# Side-chain swaps in a nanobody against a Comamonas YcxB family protein

Target, a YcxB family protein from Comamonas: MSQARMTALSYQITEAQFIAAQRLHVSFKSPAQKLLRLMTCALSLFIIASSLYKGPYWFALAGLLGLIYPWITWTLTQLPQLLDTYRNTPALHEQFHAELRDGQLLTGPDSEGRLPWDHIIAWAEDEHSLLLYLQPQYFLIFPKEAAPGSQFITPLREQLIKNSIQKRC

Starting nanobody, numbered sequentially along the chain: QVKLEESGGGLVQAGGSLRLSCAASGSTSGIILMGWFRQAPGKEREFVADIMILTGRLYYADSVKGRFTIYRDNYKNTVYLQMNSLKPEDTAVYYCNAWIRYSTGQYWGQGTQVTVSS

Predicted complex (target, then binder):
């Protein structure tokens, strides 16, 4: 049924889409990172509760900072580096083309390229984008804003599941 | 802009060997995968082999496993395809291909003709 699935996508990755994809990518934390964050949150909540019960109420501010510090570090360090990467990578500004045809992922303006499913080691998805991993740190970005509804993203997801490619969580 | 230049094609008798070369130039820092596709007259372009640039992981089409070898040597942006035990069905234009990080953007060479006579 490739005609009903002649889903083709031409898009250009915007700065906001690149940042959203990178946010999804960095959200995958190691067990050690998860444990550290949990311990930090527990300590922060204890400090807040203790401060409200006995005072001084100033310590509640320190507890709050412990809860929000990942947002602060993202804004001050990670985001500027990602913006610099986007602006200094000319290939990201080109028009991209992808097509799902006959159960295969084709690329290029004339669908002359092909990305075999066995090259894809994992995939990830959130409300903004779908990522296809070729290596643990290298992925292709499919922004959902550029691919309305079921025209490309849903068929792509179905093919990824059909080919038993692991979804990162 | 990345430019890919193939070389090494030609005419060879069945059972013979050829080595194809592909040199990448220009803005090569985003390349994550380099490899080869081929297109016989009247057929669609088909995957032959490629190599992940940073890890060295190799991929081959089933039709060429054991006969073709892809490798990268001391030239960081040059990839070779050693084609052994060539058959007439290997006759095609061979295209070098490079994949770019973060997108489906890719680059192609001009192609080099490989003809295997029986």
């Amino acid at each position: 049924m490739s005609q009903a699935r002649m889903t083709a996508l031409s898009y250009q990755i915007t700065e906001a889409q690149f940042i959203a994809a990178q946010r999804l990518h960095v959200s995958f934390k190691s067990p050690a990172q998860k444990l550290l964050r949990l311990m930090t949150c527990a300590l922060s909540l204890f400090i807040i509760a203790s401060s409200l019960y006995k005072g001084p109420y100033w310590f509640a501010l320190a507890g709050l900072l412990g809860l929000i510090y990942p947002w602060i570090t993202w804004t001050l360090t990670q985001l500027p580096q990602l913006l610099d990467t986007y602006r200094n990578t000319p290939a990201l500004h080109e028009q991209f083309h992808a097509e799902l045809r006959d159960g295969q992922l084709l690329t290029g303006p004339d669908s002359e390229g092909r990305l075999p499913w066995d090259h894809i080691i994992a995939w990830a998805e959130d409300e903004h984008s779908l990522l296809l991993y070729l290596q643990p740190q290298y992925f292709l970005i499919f922004p959902k804003e550029a691919a309305p509804g079921s025209q490309f993203i849903t068929p792509l997801r179905e093919q990824l599941i059909k080919n038993s490619i692991q979804k990162r969580c | 802009q990345v430019k890919l230049e193939e070389s090494g094609g030609g005419l060879v008798q069945a059972g013979g060997s050829l080595r194809l070369s592909c040199a990448a130039s220009g803005s090569t820092s985003g390349i994550i995968l380099m490899g080869w596709f081929r297109q016989a007259p009247g057929k669609e372009r088909e995957f032959v082999a490629d190599i992940m640039i940073l890890t060295g992981r190799l991929y081959y089409a089933d039709s060429v496993k054991g006969r073709f070898t892809i490798y990268r040597d001391n030239y960081k942006n040059t990839v070779y395809l050693q084609m052994n035990s060539l058959k007439p069905e290997d006759t095609a234009v061979y295209y070098c291909n490079a994949w770019i990080r973060y997108s489906t953007g890719q680059y192609w060479g001009q192609g080099t003709q490989v003809t295997v006579s029986s």

All structures and effects on binding were computational predictions, not measurements.

## Design 1: aspartate 50 to methionine

Swapping binder aspartate 50 to methionine greatly weakened predicted binding. In CDR2, Asp50 had rested against target His119 and hydrogen-bonded to it. Methionine cannot replace a carboxylate in that bond, which may be why no reliable complex emerged. The starting nanobody remained the incumbent.

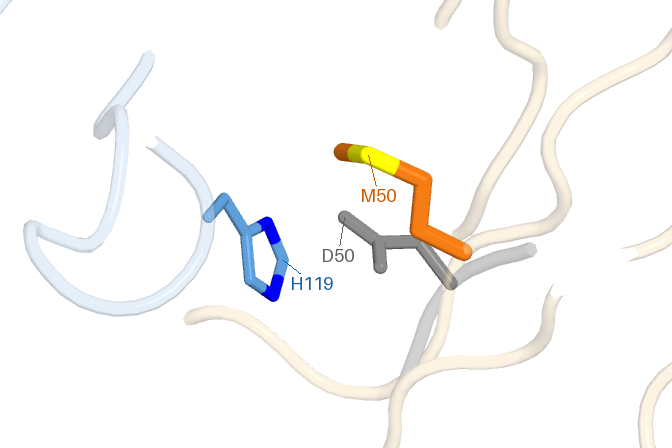
Aspartate 50 to methionine beside target His119, with the old side chain gray, the new one orange and the target blue. Each close-up shows one of several predicted models, with close polar atoms joined by dashes; the text goes by what most predictions agree on, which may be fewer bonds.

## Design 2: tyrosine 59 to aspartate, tyrosine 102 to glycine

With tyrosine 59 changed to aspartate and tyrosine 102 to glycine, binding was predicted to be far poorer. Binder Tyr59 (CDR2) had touched target His119. Binder Tyr102 (CDR3) had nestled among target Phe18, Leu92, Phe139 and Ile141, pairing its backbone with the last two. Without both rings, the nanobody could not be placed reliably, and either loss could have been responsible.

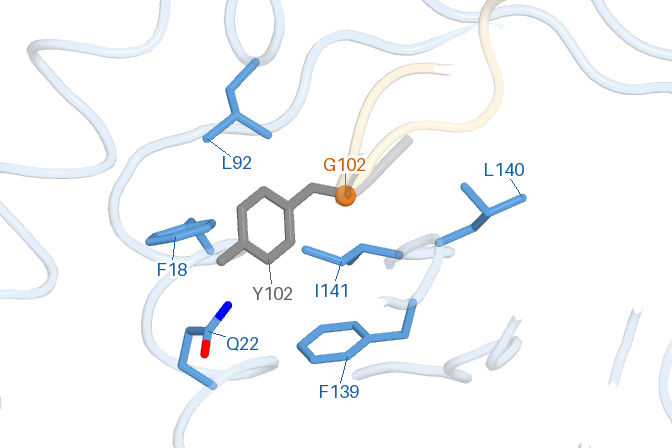
Tyrosine 102 to glycine, with target Phe18, Leu92, Phe139 and Ile141.

## Design 3: serine 103 to isoleucine, glycine 105 to arginine

For serine 103 to isoleucine with glycine 105 to arginine, both in CDR3, the computed call was better. Ile103 kept serine's contact with target Phe96 and also reached Ala91 and Leu92, a nonpolar patch suited to its branched side chain. Where glycine had grazed target Phe96, Arg105 lay against it and formed a salt bridge with target Glu94. Neither swap was tested alone, and both entered the incumbent.

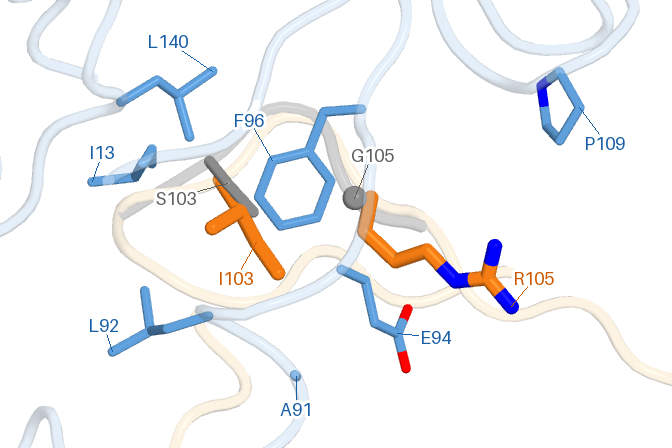
Serine 103 to isoleucine and glycine 105 to arginine, with target Ala91, Leu92, Glu94 and Phe96.

## Design 4: threonine 55 to leucine

Threonine 55 to leucine on the binder left modelled binding flat against the incumbent. This CDR2 position went from brushing target Gln135 to resting on it, while framework Phe37 and Phe47 lost target Arg114 and Pro116, respectively. These changes may have been minor or offsetting, and the swap was dropped.

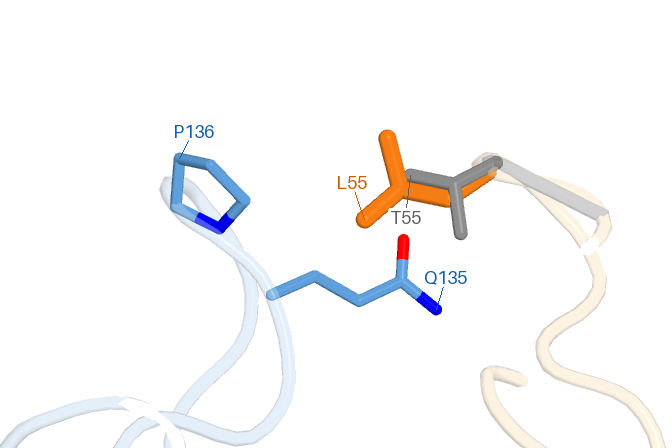
Threonine 55 to leucine, with target Gln135 and Pro136.

## Design 5: leucine 33 to tryptophan

Leucine 33 to tryptophan was expected to weaken binding. The larger CDR1 side chain kept target His119 and added Leu134, but binder Phe37, Phe47 and Tyr59 lost target Arg114, Pro116 and Asp118, respectively. Fitting the ring may have displaced that face of the nanobody. The incumbent stood.

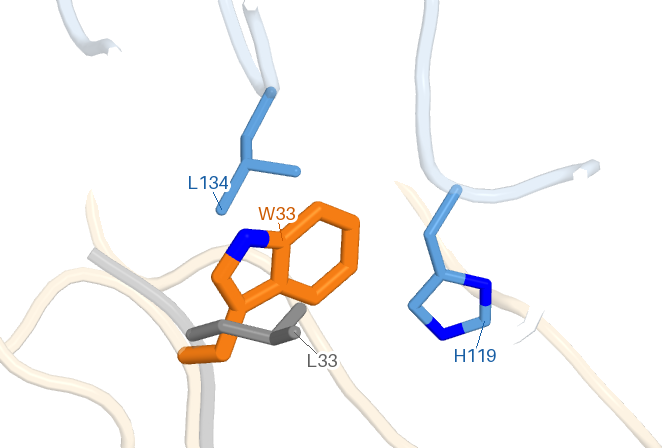
Leucine 33 to tryptophan, with target His119 and Leu134.

## Design 6: tyrosine 59 to glutamate, threonine 104 to serine

Tyrosine 59 to glutamate with threonine 104 to serine weakened predicted binding. Glu59 still touched target His119 but put a negative charge near target Asp118, where the ring had rested. In CDR3, Ser104 retained target Phe142 but lacked threonine's hydrogen bond to target Tyr11 and contact with Thr107. Binder Gln106 also lost its bond to that threonine. Repulsion, thinner packing or both could have contributed.

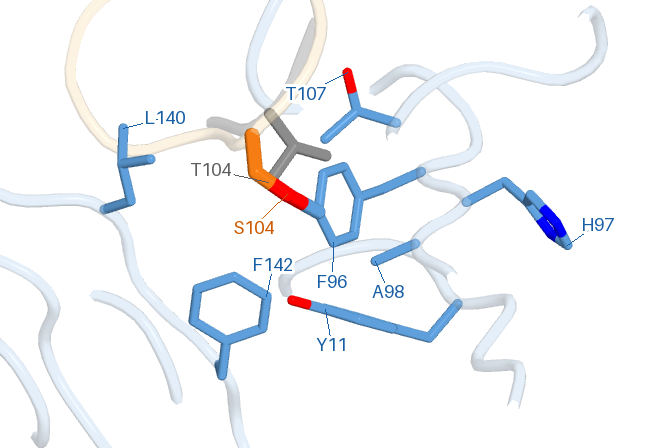
Threonine 104 to serine, with target Tyr11, Thr107 and Phe142.

## Design 7: aspartate 50 to serine, threonine 104 to arginine

With aspartate 50 changed to serine and threonine 104 to arginine, binding was expected to be much poorer. No dependable bound arrangement emerged. Serine may have been too short to bond with target His119, or arginine too long for threonine's place among target Tyr11, Thr107 and Phe142.

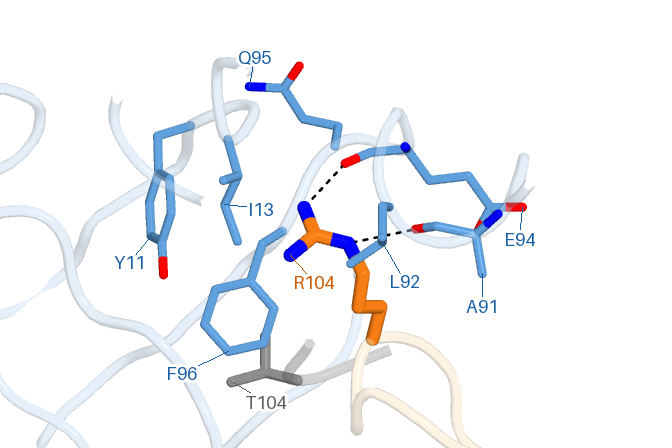
Threonine 104 to arginine, with target Tyr11, Glu94 and Phe96.

## Design 8: arginine 57 to lysine

For arginine 57 to lysine, the computed call was no real difference. In CDR2, Arg57 had only skimmed target Ile121, and lysine found no lasting partner. Keeping the charge at a peripheral position apparently mattered little, and the incumbent retained arginine.

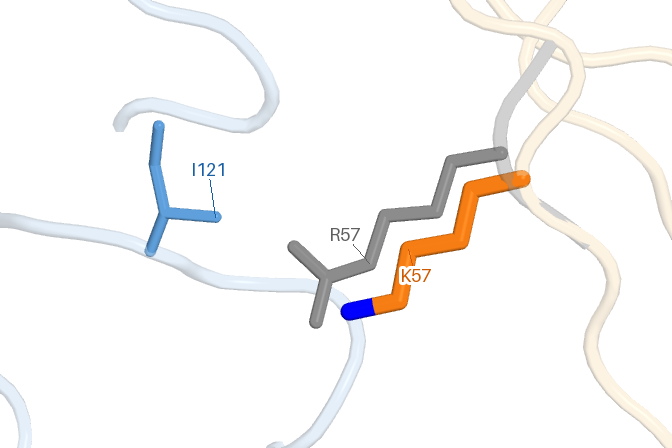
Arginine 57 to lysine, with target Ile121.

## Design 9: methionine 52 to leucine

Methionine 52 to leucine in the binder's CDR2 left predicted binding level with the incumbent. Methionine had touched target Leu134 and Gln135, whereas leucine reached only Gln135. A similarly sized nonpolar side chain seemed sufficient, but the swap was not carried forward.

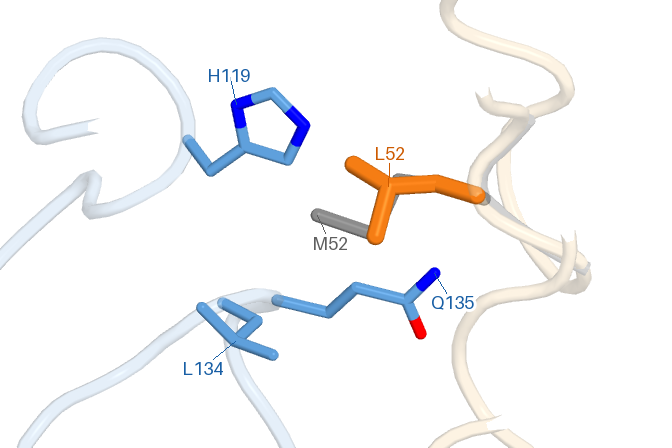
Methionine 52 to leucine, with target His119, Leu134 and Gln135.

## Design 10: methionine 52 to threonine, tyrosine 59 to valine

Methionine 52 to threonine with tyrosine 59 to valine was expected to weaken binding severely. The old side chains had together covered target Leu134, Gln135, Asp118 and His119, and without them the nanobody's position was uncertain. The shorter, branched replacements perhaps lacked the reach, though their effects could not be separated.

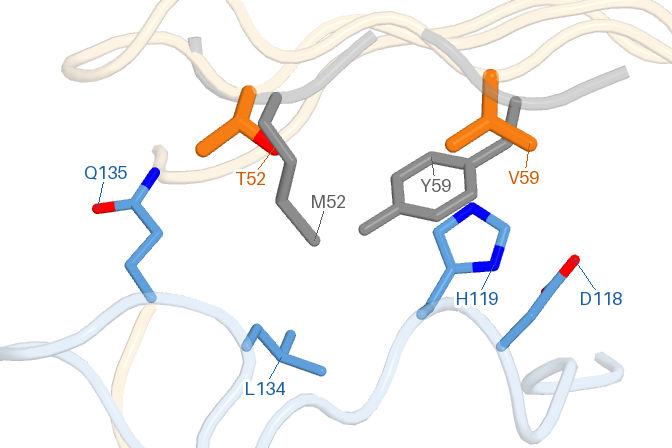
Methionine 52 to threonine and tyrosine 59 to valine, with target Asp118, His119, Leu134 and Gln135.

## Design 11: tryptophan 99 to leucine

Tryptophan 99 to leucine strengthened predicted binding. In CDR3, Trp99 had touched target Thr107, Leu115 and Leu140, of which leucine kept only Leu140. Binder Thr55 gained target Gln135, while binder Leu33 eased away from target His119. These contacts did not explain the gain, although the smaller residue may have relieved crowding. Leu99 joined the incumbent.

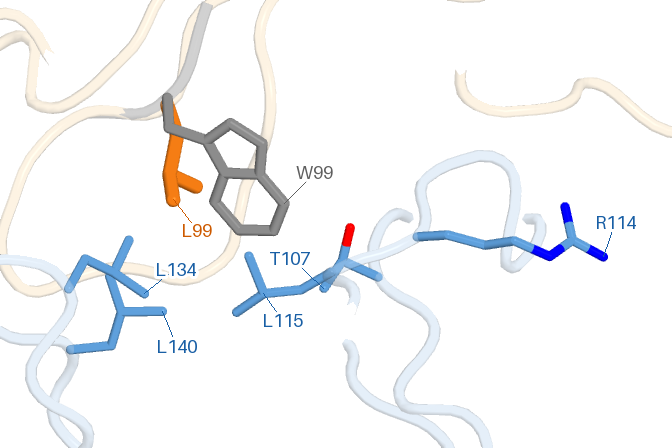
Tryptophan 99 to leucine, with target Thr107, Leu115 and Leu140.

## Design 12: leucine 33 to tryptophan

With leucine 33 changed to tryptophan on this incumbent, binding was predicted to be better. Leucine had only grazed target His119 and Leu134, whereas Trp33 lay against both and reached target Leu115. Binder Thr104 and Gln106 gained hydrogen bonds with target Thr107 and Arg114, respectively, and the swap was kept.

Only position 99 distinguished this design from design 5. Since Trp99 had also touched target Leu115, the two tryptophans may have competed for space there.

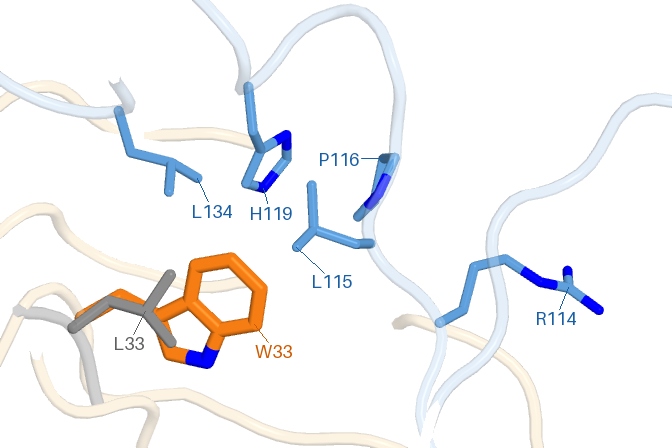
Leucine 33 to tryptophan, with target Leu115, His119 and Leu134.

## Design 13: isoleucine 32 to phenylalanine

For isoleucine 32 to phenylalanine, the computed call was far worse. In CDR1, Ile32 had fitted against target Leu134, Gln135 and Tyr138. Phenylalanine traded the Gln135 packing for target Leu140. Its own backbone hydrogen bond to Gln135 survived, but those from binder Leu54 and Thr55 disappeared, suggesting that the ring pushed CDR2 out of position.

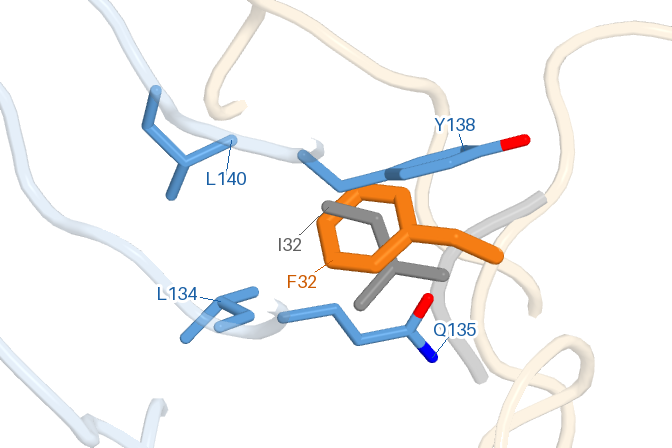
Isoleucine 32 to phenylalanine, with target Leu134, Gln135, Tyr138 and Leu140.

## Design 14: isoleucine 32 to tryptophan

Isoleucine 32 to tryptophan on the binder sent modelled binding sharply down against the incumbent. Trp32 touched target Tyr138 and Phe139 but gave up Leu134 and Gln135. Binder Met52 and Leu54 also parted from Gln135, again suggesting too little room for an aromatic ring.

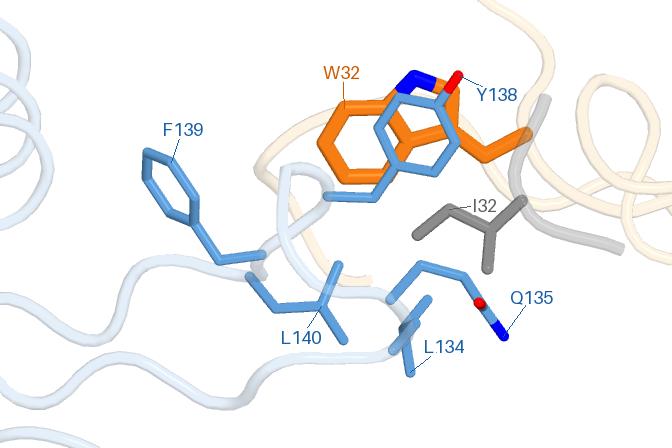
Isoleucine 32 to tryptophan, with target Leu134, Gln135, Tyr138 and Phe139.

## Design 15: arginine 105 to serine

Arginine 105 to serine was expected to leave binding about as it was. Serine kept the contact with target Phe96 but lost the salt bridge to target Glu94, which therefore seemed dispensable. This hinted that Ile103 had driven the gain in design 3, though replacing glycine might also have helped. The incumbent kept Arg105.

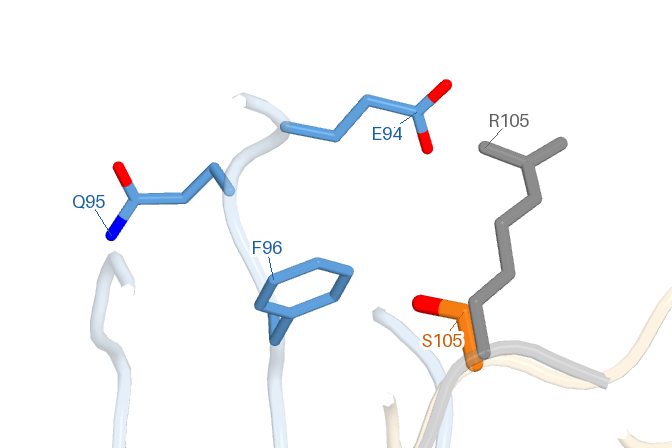
Arginine 105 to serine, with target Glu94 and Phe96.

## Design 16: isoleucine 32 to leucine, leucine 54 to threonine

Isoleucine 32 to leucine with leucine 54 to threonine greatly weakened predicted binding. Leu32 retained target Leu134 and Tyr138 but lost both packing and backbone bonding with Gln135. Binder Thr54 still touched Tyr138 and hydrogen-bonded to Gln135, yet the backbone bonds from binder positions 54 and 55 were gone. Either swap could have disturbed the fit around that glutamine.

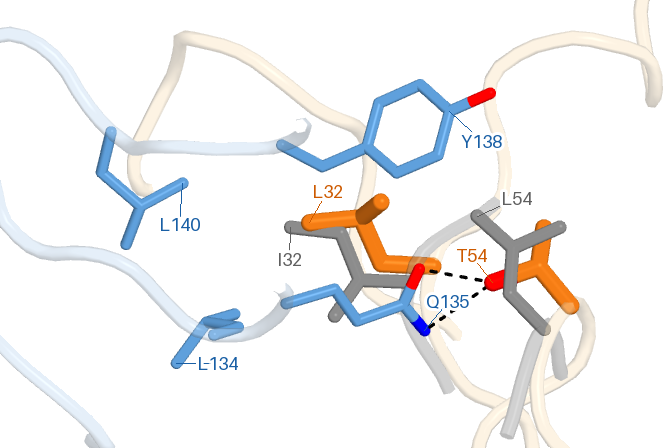
Isoleucine 32 to leucine and leucine 54 to threonine, with target Leu134, Gln135 and Tyr138.

## Design 17: tyrosine 102 to methionine

With tyrosine 102 changed to methionine, binding was predicted to be far poorer. Tyrosine had filled the site lined by target Phe18, Leu92, Phe139 and Ile141 while hydrogen-bonding to target Gln22. Methionine gave no trustworthy complex, suggesting that a nonpolar chain could not substitute for the ring and its hydroxyl.

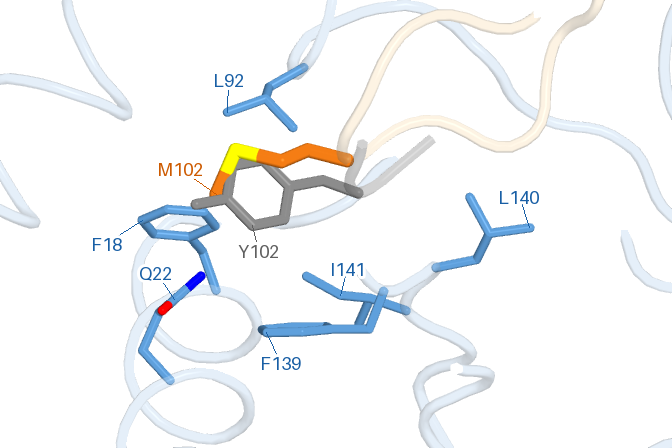
Tyrosine 102 to methionine, with target Phe18, Gln22, Leu92, Phe139 and Ile141.

## Design 18: tyrosine 59 to asparagine

For tyrosine 59 to asparagine, the computed call was much worse. Tyrosine had lain across target Asp118 and His119, whereas asparagine held no stable contact. Binder Phe37 and Phe47 lost target Arg114 and His119, and binder Leu54 lost its backbone bond to target Gln135. Since asparagine is neutral, losing the ring appeared costly even without charge repulsion.

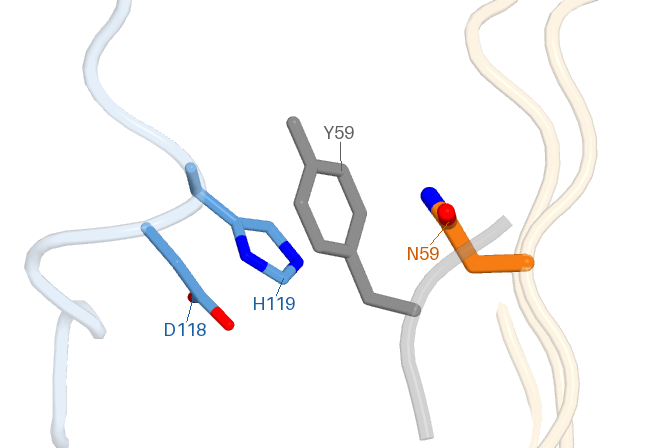
Tyrosine 59 to asparagine, with target Asp118 and His119.

## The final incumbent

Design 12 was the best overall, with predicted binding far better than the start. It carried leucine 33 to tryptophan, tryptophan 99 to leucine, serine 103 to isoleucine and glycine 105 to arginine.

Final sequence: QVKLEESGGGLVQAGGSLRLSCAASGSTSGIIWMGWFRQAPGKEREFVADIMILTGRLYYADSVKGRFTIYRDNYKNTVYLQMNSLKPEDTAVYYCNALIRYITRQYWGQGTQVTVSS

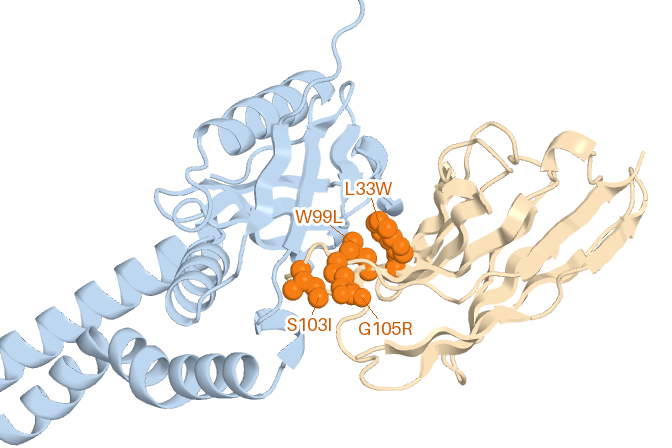
The whole final complex, with the target pale blue, the binder pale orange and side chains that differ from the start as orange spheres.

## What the target wanted from a binder

The predictions favored tyrosine at binder position 102, within the target's nonpolar site around Phe18 and Ile141, with isoleucine at 103 covering target Leu92 and Phe96. Around target His119, they favored a hydrogen-bonding aspartate at binder position 50 and a tyrosine ring at 59. Tryptophan at binder position 33 helped only with the smaller leucine at 99. Beside target Gln135, they preferred binder Ile32 and intact backbone bonds from CDR2.

Binder positions 55, 57 and 105 tolerated the swaps tried, and 52 accepted leucine. The predictions argued against aromatic bulk at binder position 32, tryptophans at both 33 and 99, small or acidic residues at 59, and giving up Asp50 or Tyr102.